Mutations in a minibinder designed against Micrococcales FlgN

A lone tryptophan marks one end of this site on the FlgN protein from Micrococcales. From it, a helical surface rich in leucine and alanine runs to a pair of arginines at the other end. All structures and outcomes below were computed, and none was tested experimentally.

Target sequence: MTLPTGDPASVSALGGALLTQSARLADLVTELGGSAARAARASQARRRPVDDVSSHERLLLERAATELDRVGALLQAWTTTSVETAARARQLAPDLARADLVIDGQVVVESSGPSRVDPQTRARERQRLQELLNRVTMVRARELARLGRELQHSHDALAAVALDARAGRSATS

Starting binder, 75 residues: MKKNKKLYLRIKEFNLDGELLDELAELLNSDKAIKVKDDDNTIYIVFDEDSSIDEIIEVYAKIVKFIIKYFKKLK

Predicted starting complex, target first:
Amino acid sequence: MTLPTGDPASVSALGGALLTQSARLADLVTELGGSAARAARASQARRRPVDDVSSHERLLLERAATELDRVGALLQAWTTTSVETAARARQLAPDLARADLVIDGQVVVESSGPSRVDPQTRARERQRLQELLNRVTMVRARELARLGRELQHSHDALAAVALDARAGRSATS
Amino acid sequence: MKKNKKLYLRIKEFNLDGELLDELAELLNSDKAIKVKDDDNTIYIVFDEDSSIDEIIEVYAKIVKFIIKYFKKLK
Repeated sequence: MTLPTGDPASVSALGGALLTQSARLADLVTELGGSAARAARASQARRRPVDDVSSHERLLLERAATELDRVGALLQAWTTTSVETAARARQLAPDLARADLVIDGQVVVESSGPSRVDPQTRARERQRLQELLNRVTMVRARELARLGRELQHSHDALAAVALDARAGRSATS
Repeated sequence: MKKNKKLYLRIKEFNLDGELLDELAELLNSDKAIKVKDDDNTIYIVFDEDSSIDEIIEVYAKIVKFIIKYFKKLK
């Protein structure tokens, strides 16, 4: 039995796509800045508008790009953790087999049926392998908890940017 | 901004399994995002040229919300 990894390839691909979208937003910010500078030069005689709308929109897009970059990086870091912890769990398999033990969920238990392994040896191996498995599952659980907190932070930041952008649009309409 | 194709973003080549794609499609059901799924399990989001910045960023917030839901299922 192995730890659930989900689909690491799909998670990594989604992470890469979000990093690409962050870069595209950053490119848009740069282009909007250049267009604003050209428009300002072309209208030097105009005193009335200070075009704060363009500056504010660029700031909002920069904040969104930052959060997409962060989420993309989190997904790719998780992919590494997921593969590494699954590999560590698989490395227990030879010792489990030699002691007629199996993993049931997160618990090391005896294989069903008769065993030729000395019962006291089997009990010692069960405890040792359980401790090794606990270390792997603890690393995975800690990373899942951290990932959940960081993803929630980025979601809340994106929602706040969207709310700010909507408030700005309503004020100018 | 809502008329500028500079805000016209494409998200190409999500290589997600079918269950994840169906969940993402449900979350992205809005007038300002178009989900496209083809035979290679790619999600292709095309923002309407009339999309405002708030609508675009809300799509990204929905994507992150989907990701949070996905990882809650892995526990």

Each mutant was made from, and compared with, the best design so far, called the working design. Mutations always refer to the binder.

Mutant 1. E58V/L74F left the modelled interface essentially unchanged and was not kept. Near the end of the binder's second helix, L74 had a backbone hydrogen bond to target R140, whereas phenylalanine lay against target T5, G6 and L144. Position 58 only grazed target A162 with either side chain.

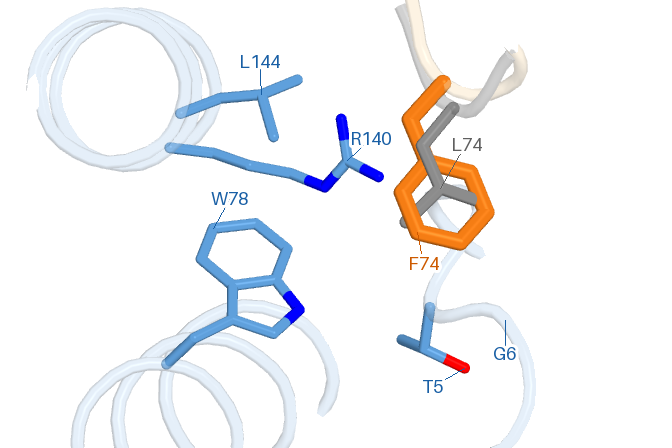
L74F near target T5, G6, R140 and L144, with the old side chain gray, the new one orange and target residues blue. Dashes in these pictures mark polar contacts in a single prediction; some don't hold up in repeat predictions, and the text doesn't count them.

Mutant 2. F14M/I57L made no appreciable difference. In the second helix, leucine retained the contacts of I57 with target V161 and A162 but not A64 and L158. Methionine in the binder's loop only brushed target L14, where F14 had rested. Both nonpolar exchanges seemed tolerable, but neither was retained.

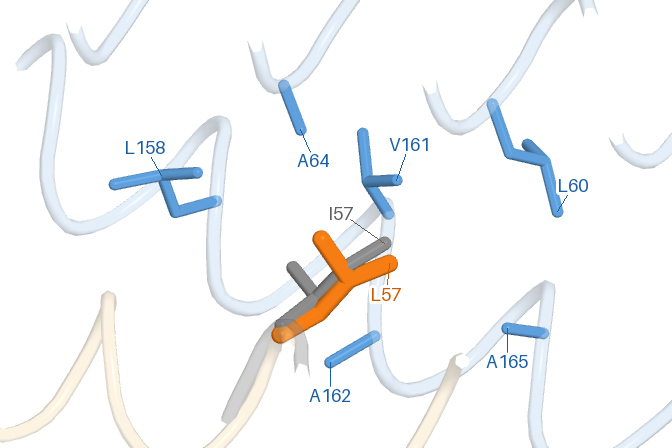
I57L beside target A64, L158, V161 and A162.

Mutant 3. With I11T/L74D, the modelled interface held level and the working design stayed. Aspartate replaced the backbone bond to target R140 with a hydrogen bond to target T5, suggesting that this edge accepts polar groups too. Position 11, in the binder's first strand, made no lasting contact before or after.

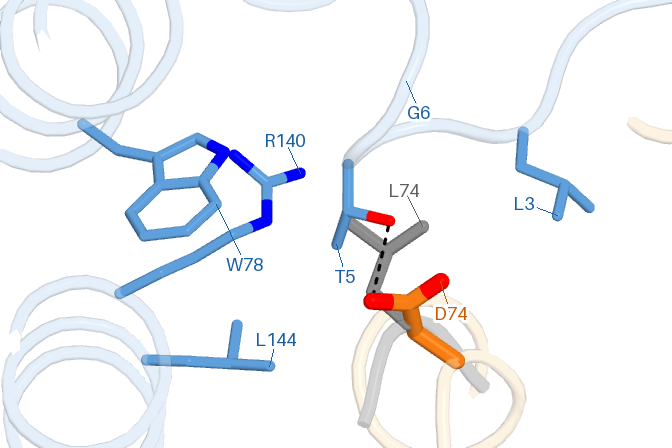
L74D with target T5, W78 and R140.

Mutant 4. S52P/I63Y/F71I brought no net change and was set aside. Isoleucine kept the contacts of binder F71 with target L147 and L151 but lost L75 and W78. Nearby in the helix, Y63 lay against target L14 and L18, possibly compensating. Proline, like serine, rested against target R169.

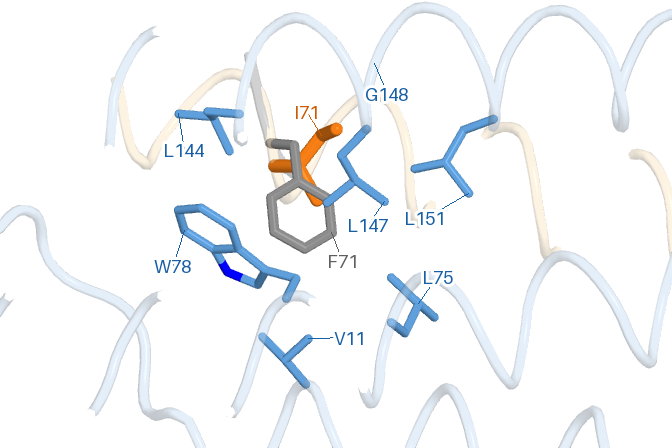
F71I among target L75, W78, L147 and L151.

Mutant 5. I11M/S52E neither improved nor weakened the modelled interface, and was dropped. Methionine, like isoleucine, found no steady partner. Glutamate, just before the binder's second helix, touched target R169 as serine had, without forming the salt bridge its charge might allow.

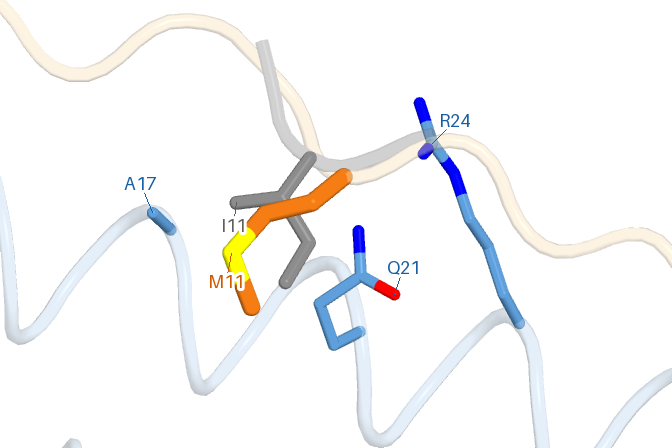
I11M near target A17, Q21 and R24.

Mutant 6. After L7A/R10Y, the modelled interface was much as before, so the working design stood. Neither original residue, in the binder's opening loop and first strand, had engaged the target consistently. The alanine merely skimmed target Q21, and the tyrosine target A17.

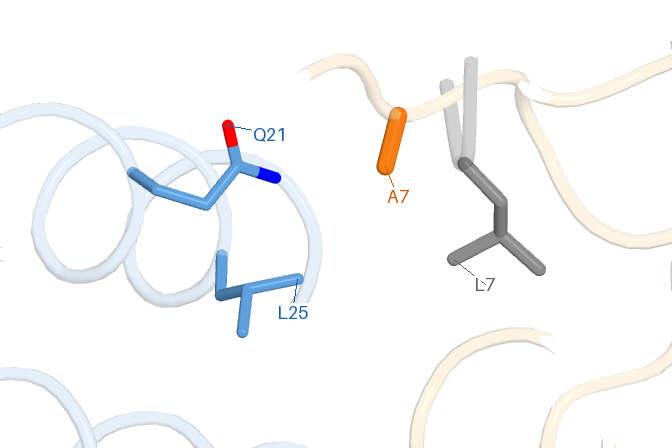
L7A near target Q21 and L25, with the old binder superimposed on the new pose.

Mutant 7. I57Q/I67F/F71Y made the modelled interface deteriorate sharply and was rejected. Along the second helix, Q57 lost target L158, and F67 exchanged target L151 for V11. Y71 kept target W78 and gained V11 but lost L75, L147 and L151. Polar groups and extra bulk probably suited this leucine-rich surface poorly, though no mutation was tested alone.

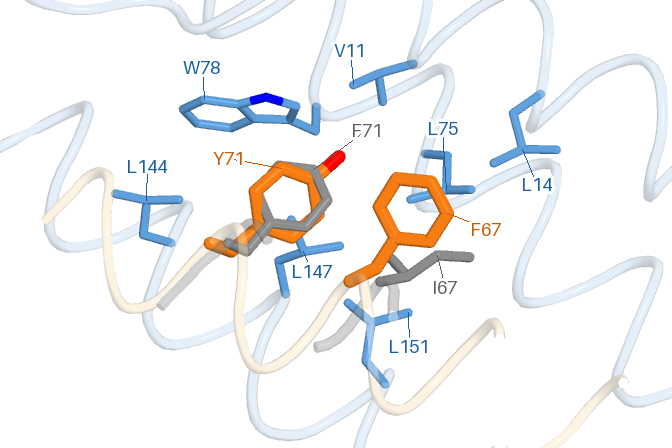
F71Y and I67F among target V11, L14, L75, W78, L147 and L151.

Mutant 8. L16G/D22K/I53Q improved the modelled interface and became the working design. At the start of the second helix, I53 had leaned on target E57 and L61. Glutamine hydrogen-bonded to the backbone of that glutamate and reached target L60 and A165, plausibly suiting a partly polar spot. The loop glycine only brushed target S10, where leucine had rested, and position 22 remained out of contact. Binder Y8 also gained a hydrogen bond to target R24, and I11 met target A13. The credit could not be divided among the mutations.

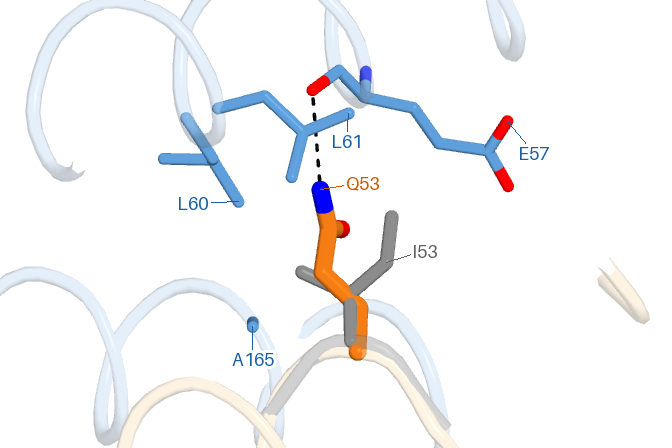
I53Q beside target E57, L60, L61 and A165.

Mutant 9. The mutations N4Y/E13D improved the modelled interface and were carried forward. In the binder's opening loop, N4 had lacked a steady partner. Tyrosine lay against target L28 and hydrogen-bonded to target E57, a pairing suited to its ring and hydroxyl, while binder K3 gained a salt bridge to the same glutamate. Binder D13 kept the hydrogen bond to target S10 and added contact with A13, but remained near the like-charged target D7. The new anchoring around Y4 was a plausible, unisolated cause.

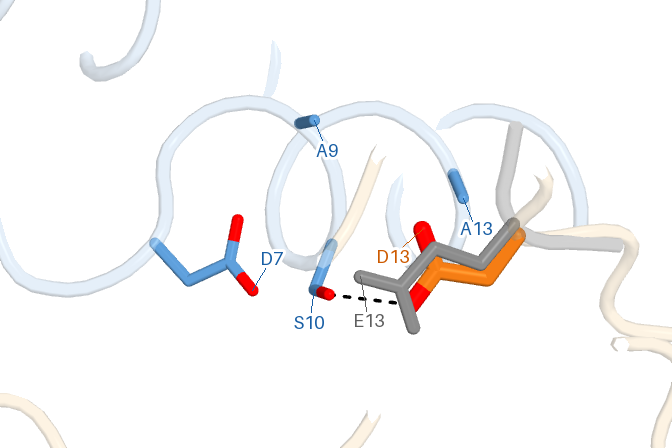
E13D with target D7, A9, S10 and A13.

Mutant 10. Y8N/K75E had no clear effect and was not adopted. The ring of binder Y8 had rested against target R24, whereas asparagine engaged it through a backbone hydrogen bond. Binder L7 gained contacts with target Q21, R24 and L28. The binder's terminal residue scarcely reached target L144 with either charge.

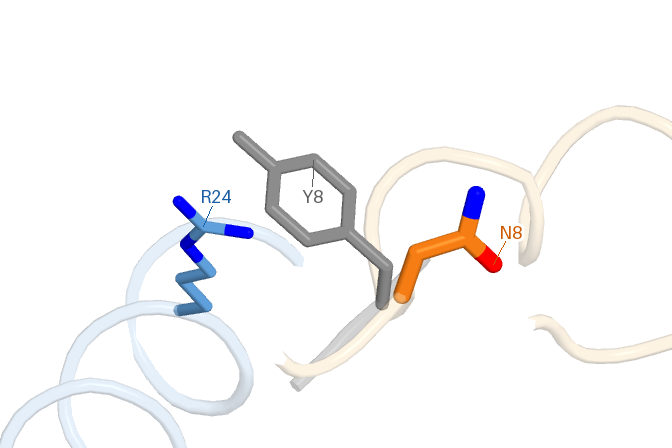
Y8N beside target R24.

Mutant 11. With D54E/F71W/L74M, the modelled interface deteriorated, and the working design was retained. Early in the second helix, D54 had formed salt bridges with target R166 and R169; the longer glutamate kept only R166. W71 exchanged target L75 for L144, and M74 lost the backbone bond to target R140. Poorer charge pairing or an oversized ring could have been responsible.

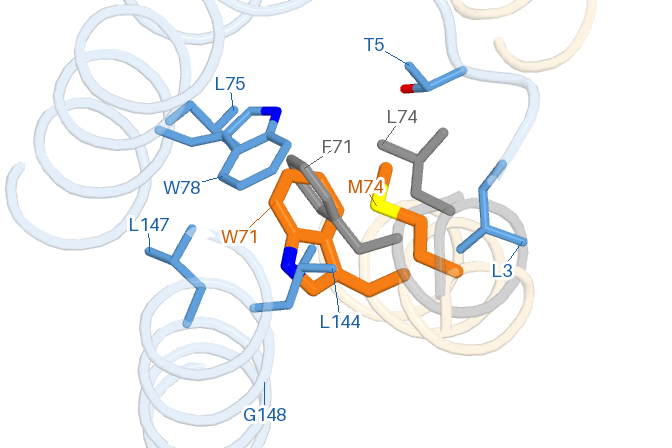
F71W and L74M near target L3, T5, L75, W78, L144 and L147.

Mutant 12. L20A/D54K caused a large deterioration and was discarded. Lysine hydrogen-bonded to the backbone of target A162, but forfeited the salt bridges and brought a positive charge toward target R166 and R169. In the binder's first helix, alanine lost the contact of L20 with target S10, and binder D13 lost its hydrogen bond there. Either mutation could have contributed.

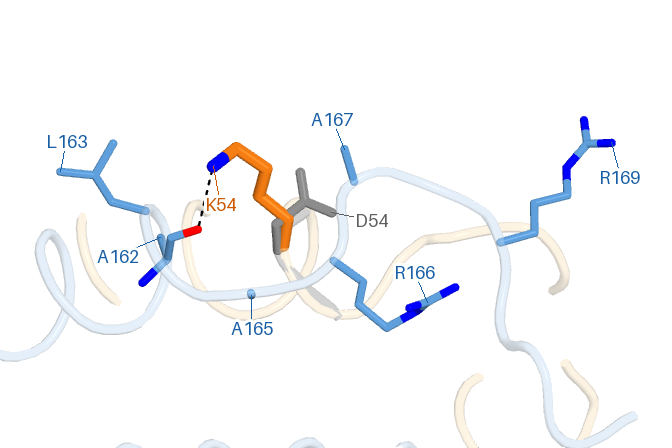
D54K near target A162, A165, R166 and R169.

Mutant 13. F71N/K75L led the modelled interface to deteriorate and was not kept. The small, polar asparagine lost the hold that binder F71 had on target L75, W78, L147 and L151. The binder's terminal leucine moved against target V11, W78, L144 and L147, with a backbone bond to R140, but apparently could not make up for the ring.

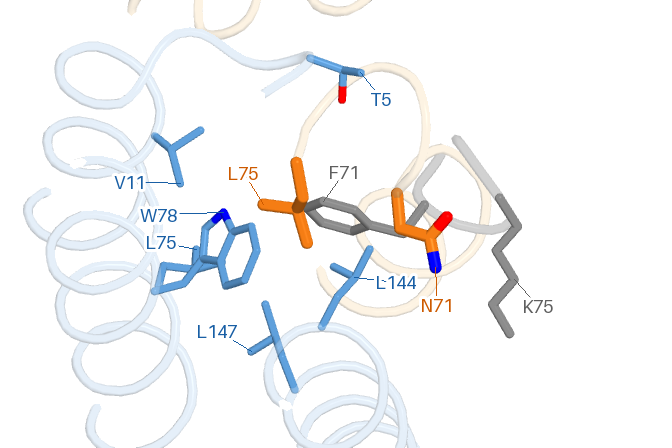
K75L and F71N near target V11, L75, W78, L144 and L147, with the old binder superimposed on the new pose.

Mutant 14. Under G16D/L24A/V64L, the modelled interface deteriorated markedly, leaving the working design in place. Midway along the second helix, leucine kept the contacts of V64 with target V71 and H155 but traded L151 for S154 and L158. D16 and A24 lost faint contacts, and the binder's first strand lost others with target A13, A17 and Q21. Crowding at 64, or loss of glycine's flexibility, may have displaced the binder.

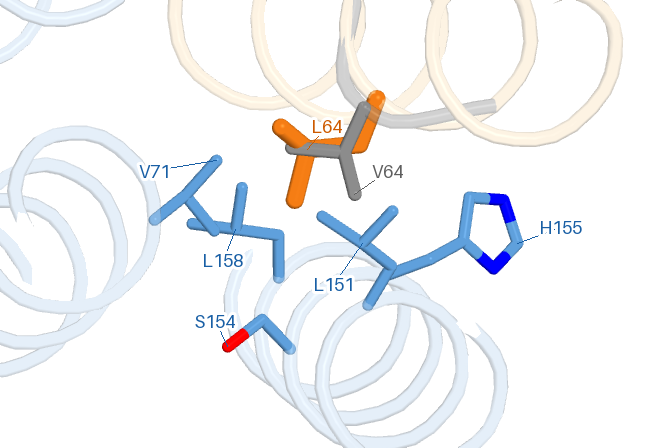
V64L among target V71, L151, S154, H155 and L158.

Mutant 15. E58Q/I68V left the modelled interface about level and was not taken forward. The shorter valine kept target L151 but lost Q152, while its helical neighbour, binder K65, met target H155. Position 58 still only grazed target A162, so its charge appeared dispensable.

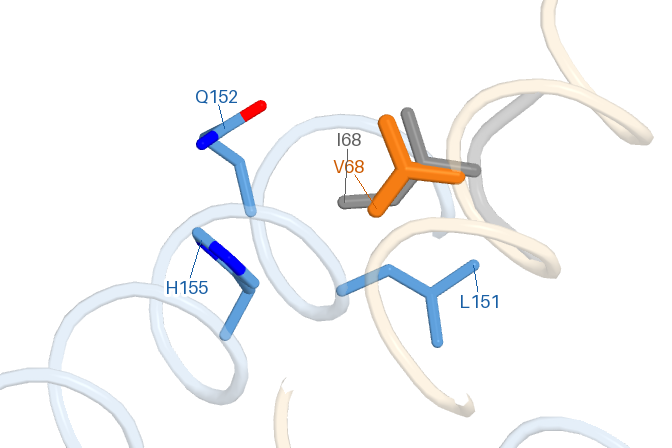
I68V beside target L151, Q152 and H155.

Mutant 16. G16Q/I67L produced no real shift, and the working design remained. Leucine preserved the contacts of binder I67 with target L14 and L75, though not L151. Q16 made no lasting contact, so glycine was apparently not essential in this loop.

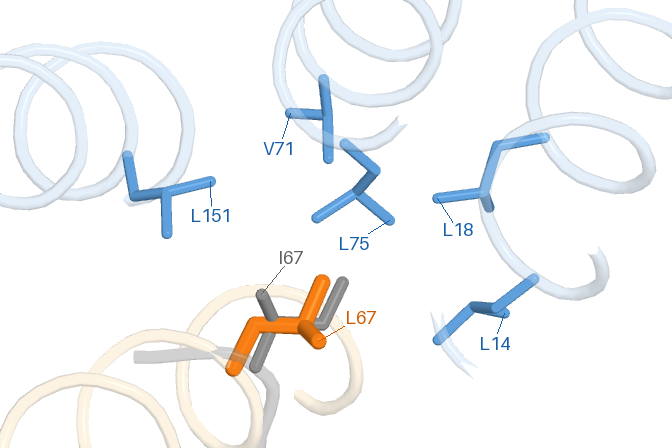
I67L among target L14, L75 and L151.

Mutant 17. L7V/L20H made the modelled interface deteriorate severely and was rejected. Histidine, like alanine earlier, lost the contact of binder L20 with target S10, while position 7 remained marginal. Binder Y4 lost its hydrogen bond to target E57, and Y8 and I11 lost contacts too. The modest direct losses did not explain so large an effect; L20 may also support the binder's fold.

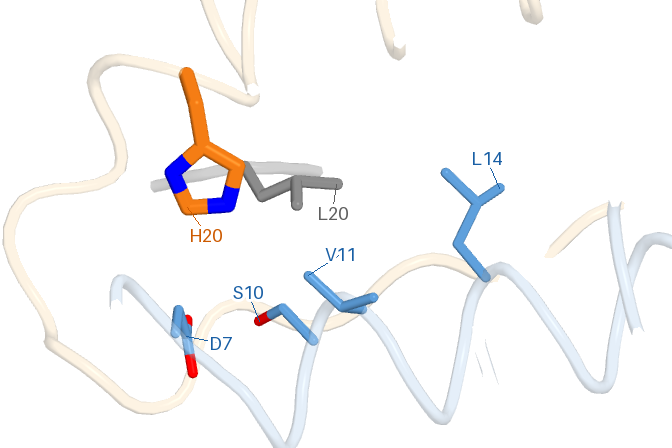
L20H near target D7, S10, V11 and L14.

Mutant 18. Following E58D/Y60M, the modelled interface deteriorated, and neither mutation was retained. In the second helix, methionine kept the contacts of Y60 with target L25, L68 and L158 but lost both contact and hydrogen bond with Q21. D58 gained a salt bridge to target R166. Since other substitutions at 58 had been tolerated, losing the tyrosine was the likelier cause.

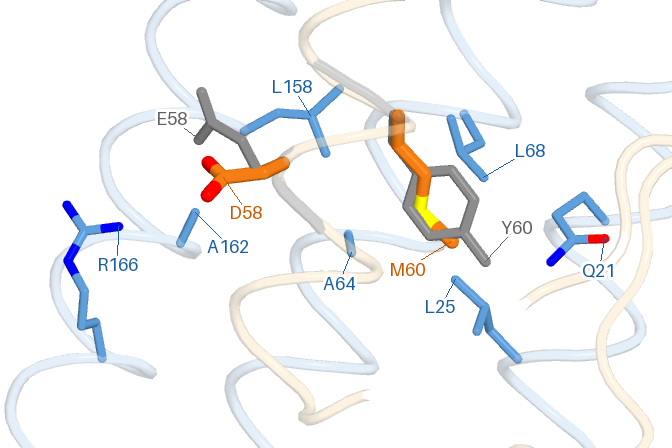
Y60M and E58D with target Q21, L25, L68, L158 and R166.

The best design overall was mutant 9, carrying N4Y/E13D/L16G/D22K/I53Q. Its modelled interface was confidently predicted and greatly improved over the start.

Final sequence: MKKYKKLYLRIKDFNGDGELLKELAELLNSDKAIKVKDDDNTIYIVFDEDSSQDEIIEVYAKIVKFIIKYFKKLK

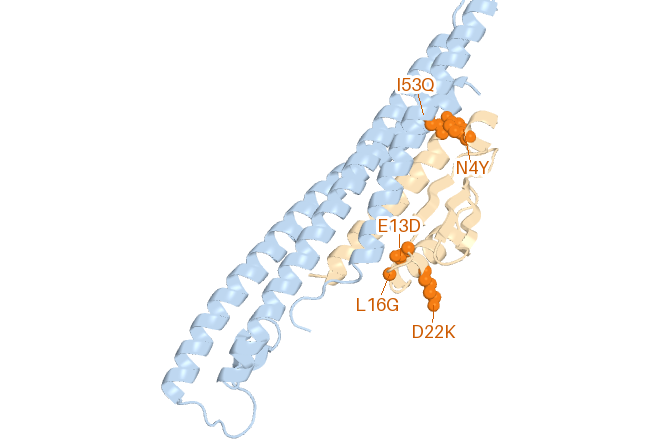
The final complex, with the target pale blue, the binder pale orange and side chains that differ from the start as orange spheres.

Although mutations were always tested in combination, the predictions favored a binder helix laying moderately sized nonpolar residues along the target's leucine-rich surface: I57, V64, I67, I68 and, beside target W78, F71. Leucine at 57 or 67 and valine at 68 were tolerated, as was isoleucine at 71 in a mutant that also carried Y63.

Around that core, they favored matched polar groups: binder D54 facing target R166 and R169, Y60 bonding to target Q21, and K3, Y4 and Q53 gathered around target E57. They also favored keeping leucine at binder position 20. Positions 58 and 74 appeared more permissive. Changes to avoid, judging from the mutants that deteriorated, were a longer or positive side chain at 54, a polar or larger one at 71, glutamine at 57, extra bulk at 64 or 67, and loss of the tyrosine at 60.